# Fitting a minibinder to an Enterococcus TNase-like protein

How does a helical binder grip a surface where small hydrophobic side chains, a tyrosine ring, acidic groups and backbone amides lie close together? That is the problem posed by this site, formed mainly by a helix and a strand, on a TNase-like domain-containing protein from Enterococcus. All structures and binding outcomes here are computed predictions, not assay results.

The target sequence is: MSFNINLIAAGLSNFCDEIGWDLVQYAANQKNKTQLHGVIIDEKGNRFEVLGTRAGKYYKLLGNKKFEQIDRKALLEARKEKKVW

The 93-residue starting binder is: DLLLRKYRFIVRSEKEVERLASAIIEEFRKEGVRFSERDRREIESALRMMIRRGVRIRGDRFIRKLRLFFRNLGGNTARDVIDFVRAFAEAAQ

Co-folded model of the target and the binder:
Amino acid sequence: MSFNINLIAAGLSNFCDEIGWDLVQYAANQKNKTQLHGVIIDEKGNRFEVLGTRAGKYYKLLGNKKFEQIDRKALLEARKEKKVW
Amino acid sequence: DLLLRKYRFIVRSEKEVERLASAIIEEFRKEGVRFSERDRREIESALRMMIRRGVRIRGDRFIRKLRLFFRNLGGNTARDVIDFVRAFAEAAQ
């Protein structure tokens, strides 16, 4: 399956819209072209980097080559349980 | 971006599709991109696909997203802009 960086970028952008994160930058010049880097500002104003893959999975970068998979369903479920304040 | 305030509209019908296509073309001409009539039709077609797939398109936000793609993912041509719009249509599934 060929890598489609544009589709991964669009998917990440849509995901951020759904959960209220602000996607402020892409970094397409990765050593491994199967991944897309994004820079995100979350709803509390915290800045972090994310990796998007062709599988539609997203990972928050924690530093020291560590990352944590973002649980998209859990984030969406948590937002549904909280009313707009 | 305050420069995009004039594009604060929701795309619901053919009128807004044409309006947004014009706005995209206008804004990317500022980036040095040239568009043909065929290019406009391709942009409109991709926007219609997004609407058919239930995507709620806000003009100002959508143009900001396309600018981010163009500047960060190496866009240079009208084809690149069209490919970016199509990527959003495909991601809507």

The binder meets the target with helices 4 and 5. Each candidate is an edit of the current lead, the best binder so far, and is compared with it.

## Helix 4 at the target's strand and D17

Binder L68 rests against L23, V24 and Y26 of the target strand. Does the L68W candidate bind better than the starting design?

No, predicted binding declines. Tryptophan keeps target V24 and Y26 but loses L23. Binder R86 and A87 reach target F3 while binder F88 leaves target S13, suggesting that the bulky ring shifts the fit.

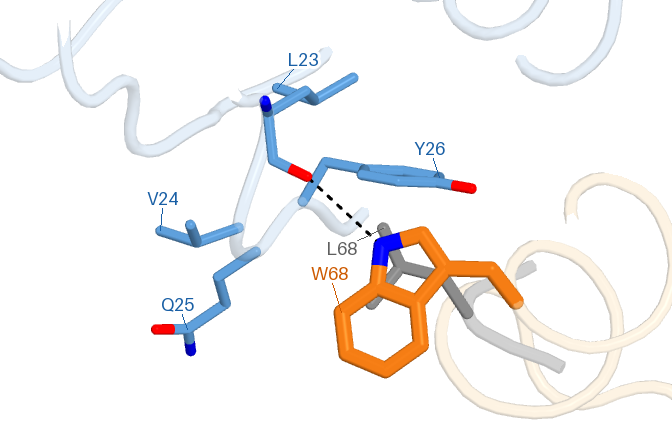
L68W beside target L23, V24, Q25 and Y26, with the old side chain gray, the new one orange and target residues blue. Throughout, dashed lines are the polar contacts of just the one model drawn; some don't hold up in repeat predictions, and the text doesn't count them.

Binder K65 forms a salt bridge with D17 on the target helix. Does K65G weaken or strengthen binding?

It weakens predicted binding greatly, and no reliable bound arrangement emerges. Glycine removes the positive charge and tends to destabilize helices, either of which could contribute.

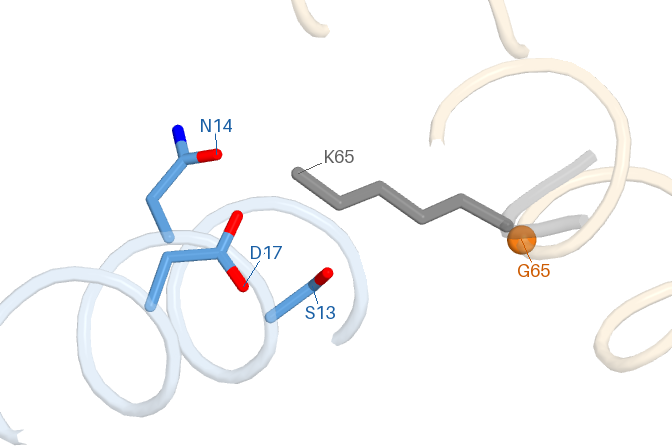
K65G laid onto the earlier design's pose, with target S13, N14 and D17.

Does K65L, replacing the same partner of target D17, improve binding, or is it a liability?

It is a severe predicted liability, again leaving the binder's placement uncertain. Leucine suits helices well, so the missing charge is the likelier cause.

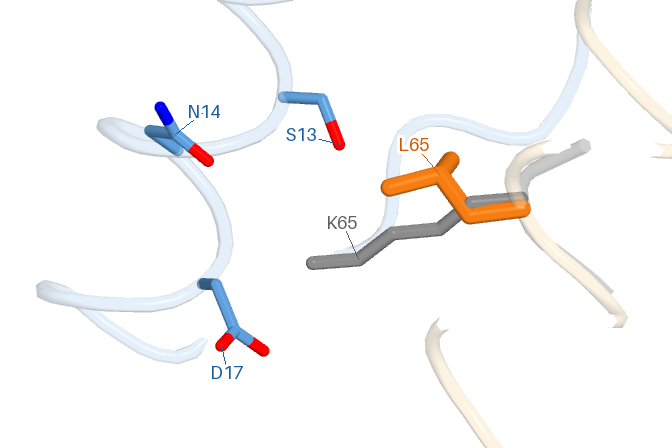
K65L with target S13, N14 and D17.

K65R also replaces the lysine paired with target D17. Has binding improved over the current lead?

Yes, predicted binding improves, and K65R is carried forward. Arginine keeps the salt bridge, lies against target D17 and hydrogen-bonds to target S13 and N14. Its broad guanidinium group probably engages more of this polar helix face than lysine's amine can.

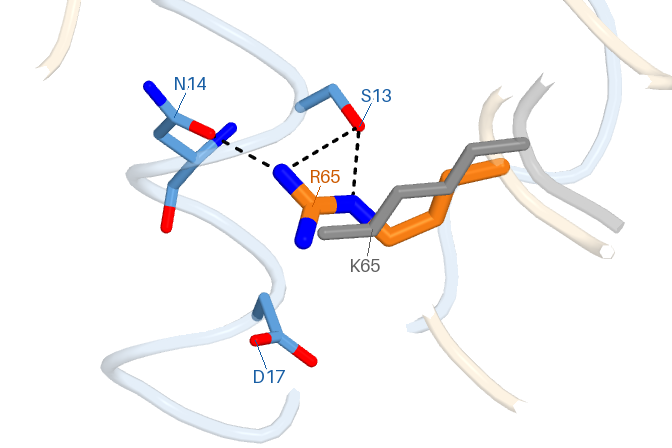
K65R with target S13, N14 and D17.

Binder R61, a turn earlier in helix 4, has its own salt bridge to target D17. Does R61H weaken or strengthen binding?

Neither; modelled binding is steady, and the lead keeps R61. Histidine only grazes D17, and binder N72 loses its hydrogen bond to the target Y26 backbone. This salt bridge appears dispensable, perhaps because binder R65 already pairs with D17.

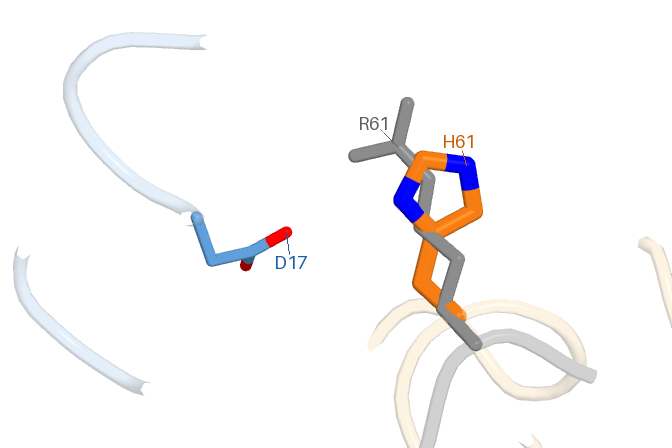
R61H with target D17.

## Around target Y26

Binder F69 nestles between A9 and A10 of the target helix and Y26 of its strand. Does F69W improve binding, or is it a liability?

It is a major liability in the prediction. Tryptophan touches target N6, A9 and Y26 and hydrogen-bonds to N6, but loses A10. The larger ring may fit poorly between helix and strand.

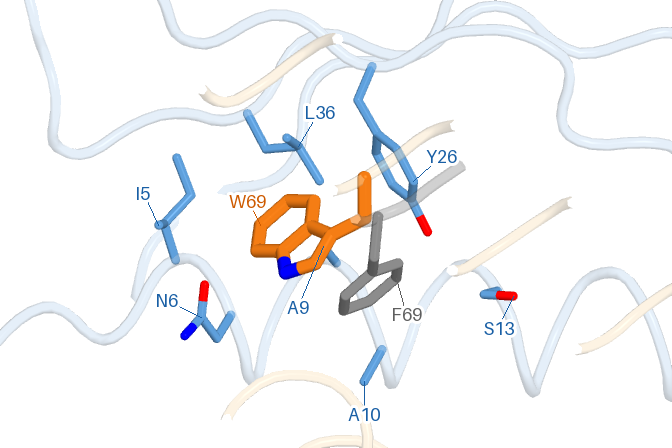
F69W amid target I5, N6, A9, A10, S13, Y26 and L36.

Binder N72 leans on target Y26 and hydrogen-bonds to its backbone. Does the N72R candidate bind better than the current lead?

No, computed binding declines. Arginine touches target Q25 and Y26, hydrogen-bonding to Q25 instead, and binder R64 loses its salt bridge to target D22. The new bond seemingly fails to repay those losses.

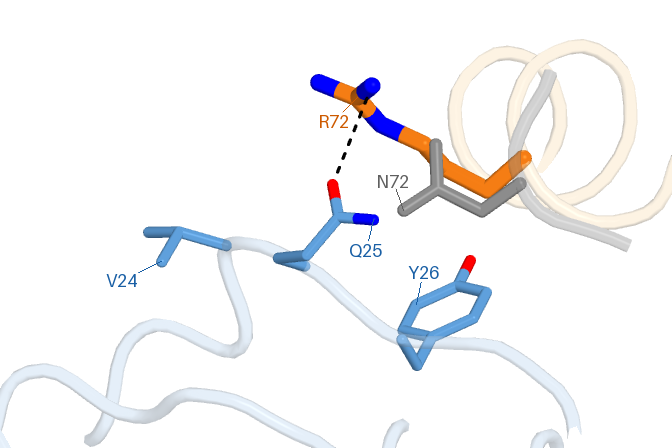
N72R with target V24, Q25 and Y26.

Does N72F, exchanging the amide bonded to target Y26 for a ring, weaken or strengthen binding?

It weakens predicted binding. Phenylalanine lies against target Q25 and Y26, but its side chain cannot supply the backbone hydrogen bond, which may matter in this lead.

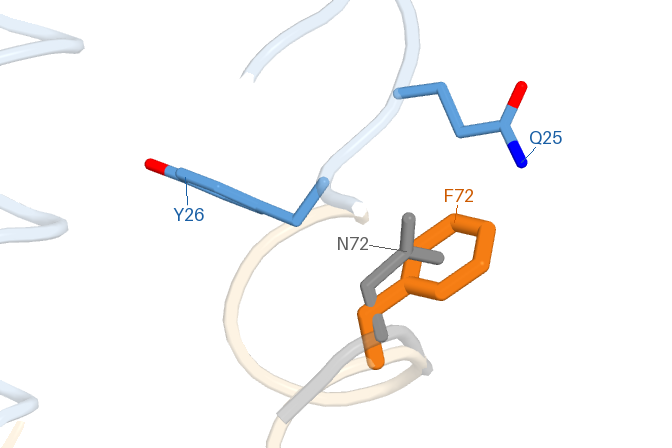
N72F with target Q25 and Y26.

F69K replaces the binder ring touching target A9, A10 and Y26. Does it improve binding, or is it a liability?

It is a large predicted liability, with no dependable model of the complex. A plausible reason is the cost of burying a charge among uncharged neighbors.

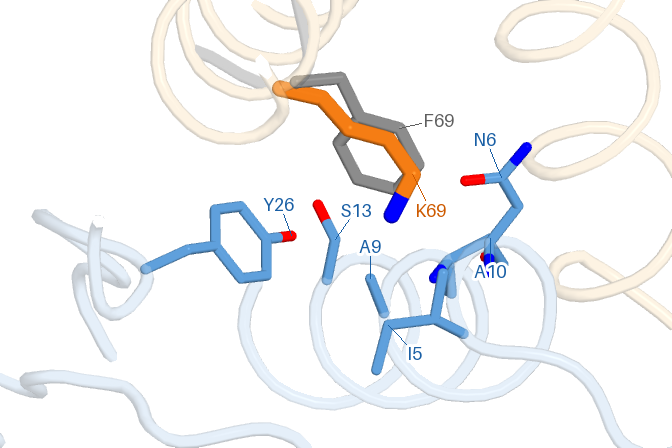
F69K laid onto the earlier design's pose, with target I5, N6, A9, A10, S13 and Y26.

N72I replaces the asparagine bonded to the target Y26 backbone. Has binding improved?

No, predicted binding falls sharply, and the binder cannot be placed reliably. Isoleucine lacks the amide and branches near its own backbone, which may crowd the strand, though no contacts are available to confirm this.

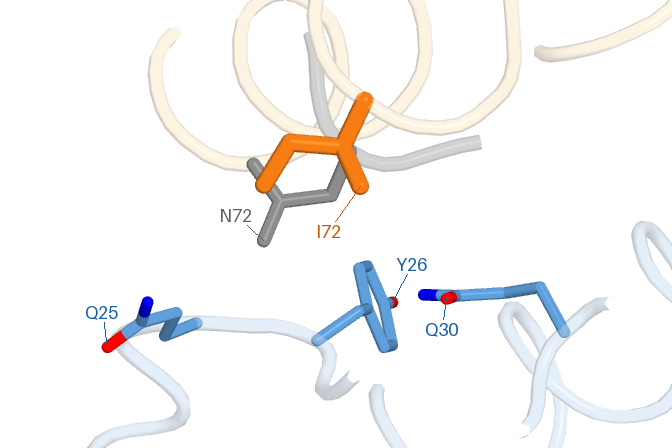
N72I with target Q25, Y26 and Q30.

## The target's polar helix face and strand edge

Binder R65 pairs with target D17 and hydrogen-bonds to target S13 and N14. Does R65T weaken or strengthen binding?

It weakens modelled binding. Threonine merely brushes target S13 and Y26, and is probably too short to replace arginine, besides being uncharged. Binder F88 gains target N14, but binder L68 leaves target V24 and binder N72 loses its bond to the target backbone.

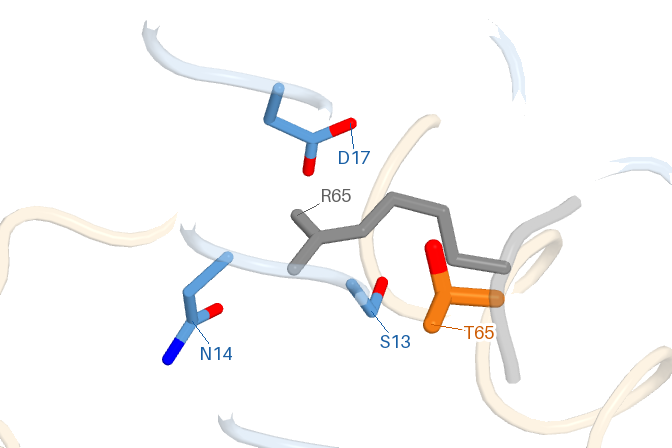
R65T with target S13, N14 and D17.

Does N72M, at the residue that touches and hydrogen-bonds to target Y26, improve binding, or is it a liability?

It is a predicted liability. Methionine still touches Y26 but makes no hydrogen bond, and binder R64 loses its salt bridge to target D22. Nonpolar contact apparently does not compensate here.

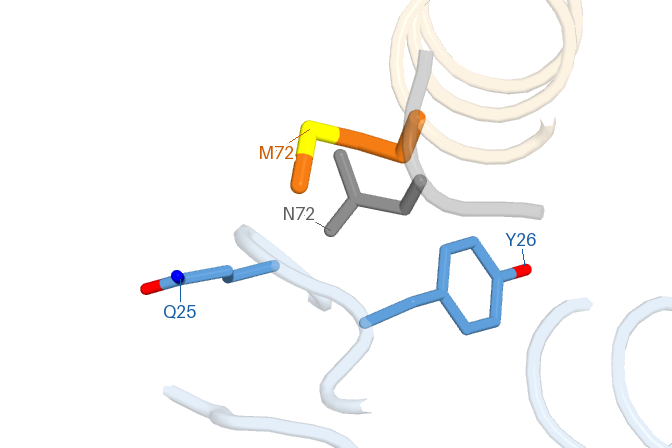
N72M with target Q25 and Y26.

Binder L68 still contacts target L23, V24 and Y26. Does the L68F candidate bind better than the current lead?

No, computed binding declines. Like tryptophan, phenylalanine keeps V24 and Y26 but loses L23; binder N72 also loses its bond to the target backbone. Aromatic rings seem to sit awkwardly on this stretch of strand.

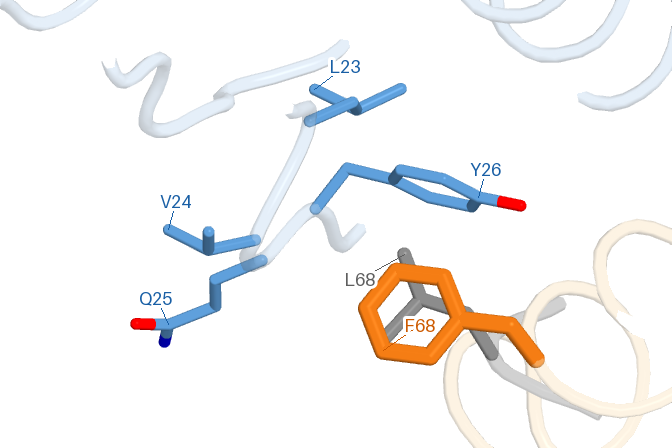
L68F with target L23, V24, Q25 and Y26.

Does L68Q, replacing that same leucine against target L23, V24 and Y26, weaken or strengthen binding?

It strengthens predicted binding, making K65R/L68Q the current lead. Glutamine hydrogen-bonds to the backbone of L23 and V24 while staying against Y26. Its amide can both donate and accept, so it likely satisfies strand groups that leucine can only cover. Binder L73 also reaches target N6, although binder R64 loses its salt bridge to target D22.

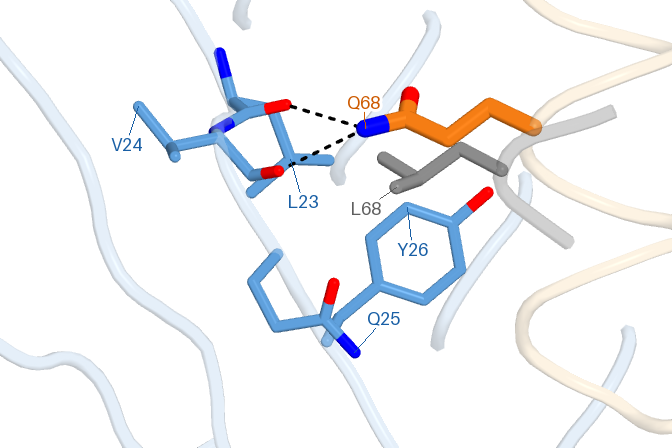
L68Q with target L23, V24, Q25 and Y26.

## Across the target's helix and strand

Binder F69 now touches target N6, A9 and A10, and its backbone hydrogen-bonds to target Y26. Does F69Q improve binding, or is it a liability?

It improves predicted binding and joins the lead. Glutamine keeps the bond to Y26, rests against that residue and adds a hydrogen bond to the N6 backbone. A slim, neutral side chain linking helix and strand may explain the gain. Binder R65 now touches target S13 without a hydrogen bond, and binder L73 leaves target N6.

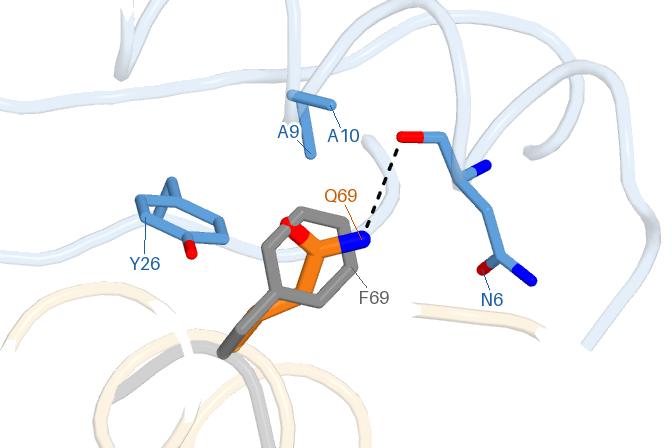
F69Q with target N6, A9, A10 and Y26.

Binder N72 retains its bond to the target Y26 backbone. Does the N72S candidate bind better than the current lead?

No, predicted binding is on a par, so N72 stays. Serine touches Y26 without that bond. Binder Q68 loses its bond to target V24 and binder Q69 its packing against Y26, while binder R65 regains its bond to target S13. These contacts do not readily explain the tie.

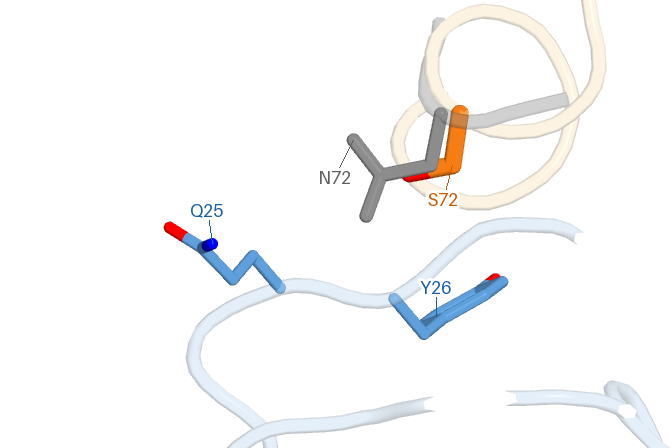
N72S with target Q25 and Y26.

Binder R65 touches target S13, hydrogen-bonds to target N14 and pairs with target D17. Does R65Q weaken or strengthen binding?

It weakens computed binding drastically, leaving no trustworthy bound structure. Glutamine can hydrogen-bond but is neutral, so the result again points to a need for positive charge.

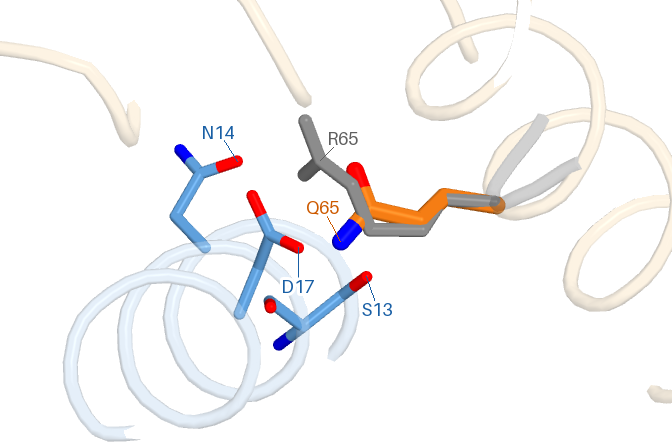
R65Q laid onto the earlier design's pose, with target S13, N14 and D17.

N72Q lengthens the side chain bonded to the target Y26 backbone. Does it improve binding, or is it a liability?

Neither; it is predicted to be neutral, and the lead is unchanged. Glutamine rests on target Q25 instead of Y26 but keeps the backbone bond, so the longer amide probably does much the same job.

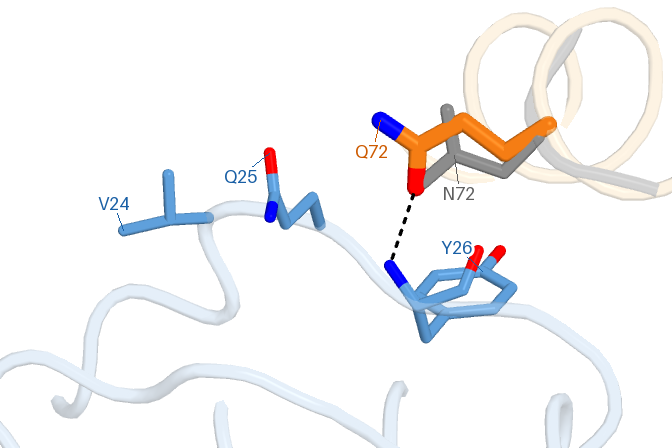
N72Q with target V24, Q25 and Y26.

With binder Q68 and Q69 now present, N72F again replaces the asparagine bonded to target Y26. Has binding improved?

No, modelled binding is on a par, and N72 stays. The ring spreads over target V24, Q25 and Y26, while binder Q68 loses its bonds to the strand backbone and its contact with Y26. Broader packing may offset those losses. The same edit lowers predicted binding in the earlier lead, so its effect appears to depend on its neighbors.

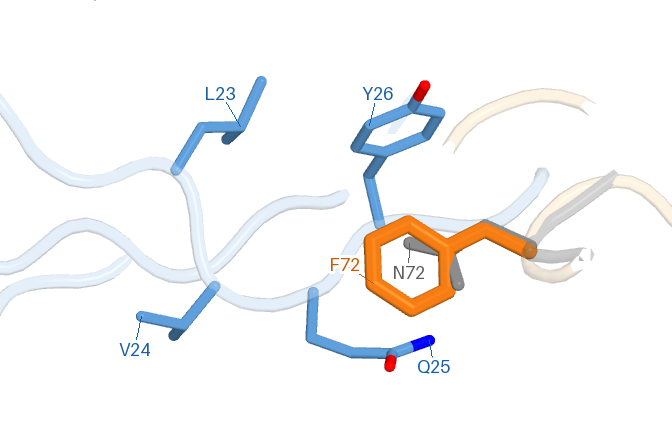
N72F with target L23, V24, Q25 and Y26.

## The whole interface

The best design overall is K65R/L68Q/F69Q. It has a confidently modelled interface and is predicted to bind far better than the start.

Its sequence is: DLLLRKYRFIVRSEKEVERLASAIIEEFRKEGVRFSERDRREIESALRMMIRRGVRIRGDRFIRRLRQQFRNLGGNTARDVIDFVRAFAEAAQ

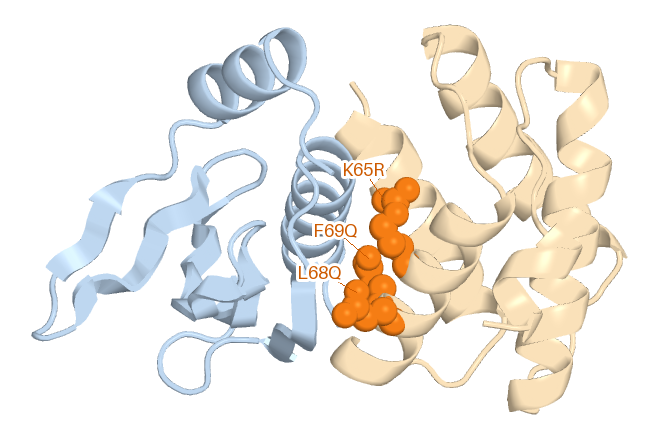
The final complex, with the target pale blue, the binder pale orange and side chains that differ from the start as orange spheres.

What does this target want from a binder?

The predictions favor arginine at binder position 65, facing target S13, N14 and D17, and glutamines at 68 and 69 that reach the backbone of the target's strand and helix. Binder 61 tolerates histidine. At binder 72 nothing tried surpasses asparagine, although serine, glutamine and phenylalanine match it in the final lead. Binder L73, F84, A87, F88, E90 and A91 add packing, mostly along the target helix, but no edit tests them.

The predictions argue against uncharged residues at binder 65, aromatic rings at 68, tryptophan or lysine at 69, and, at least in the earlier lead, arginine, methionine, phenylalanine and especially isoleucine at 72. Where the target's backbone is within reach, they favor a neutral amide, even in a spot that looks hydrophobic.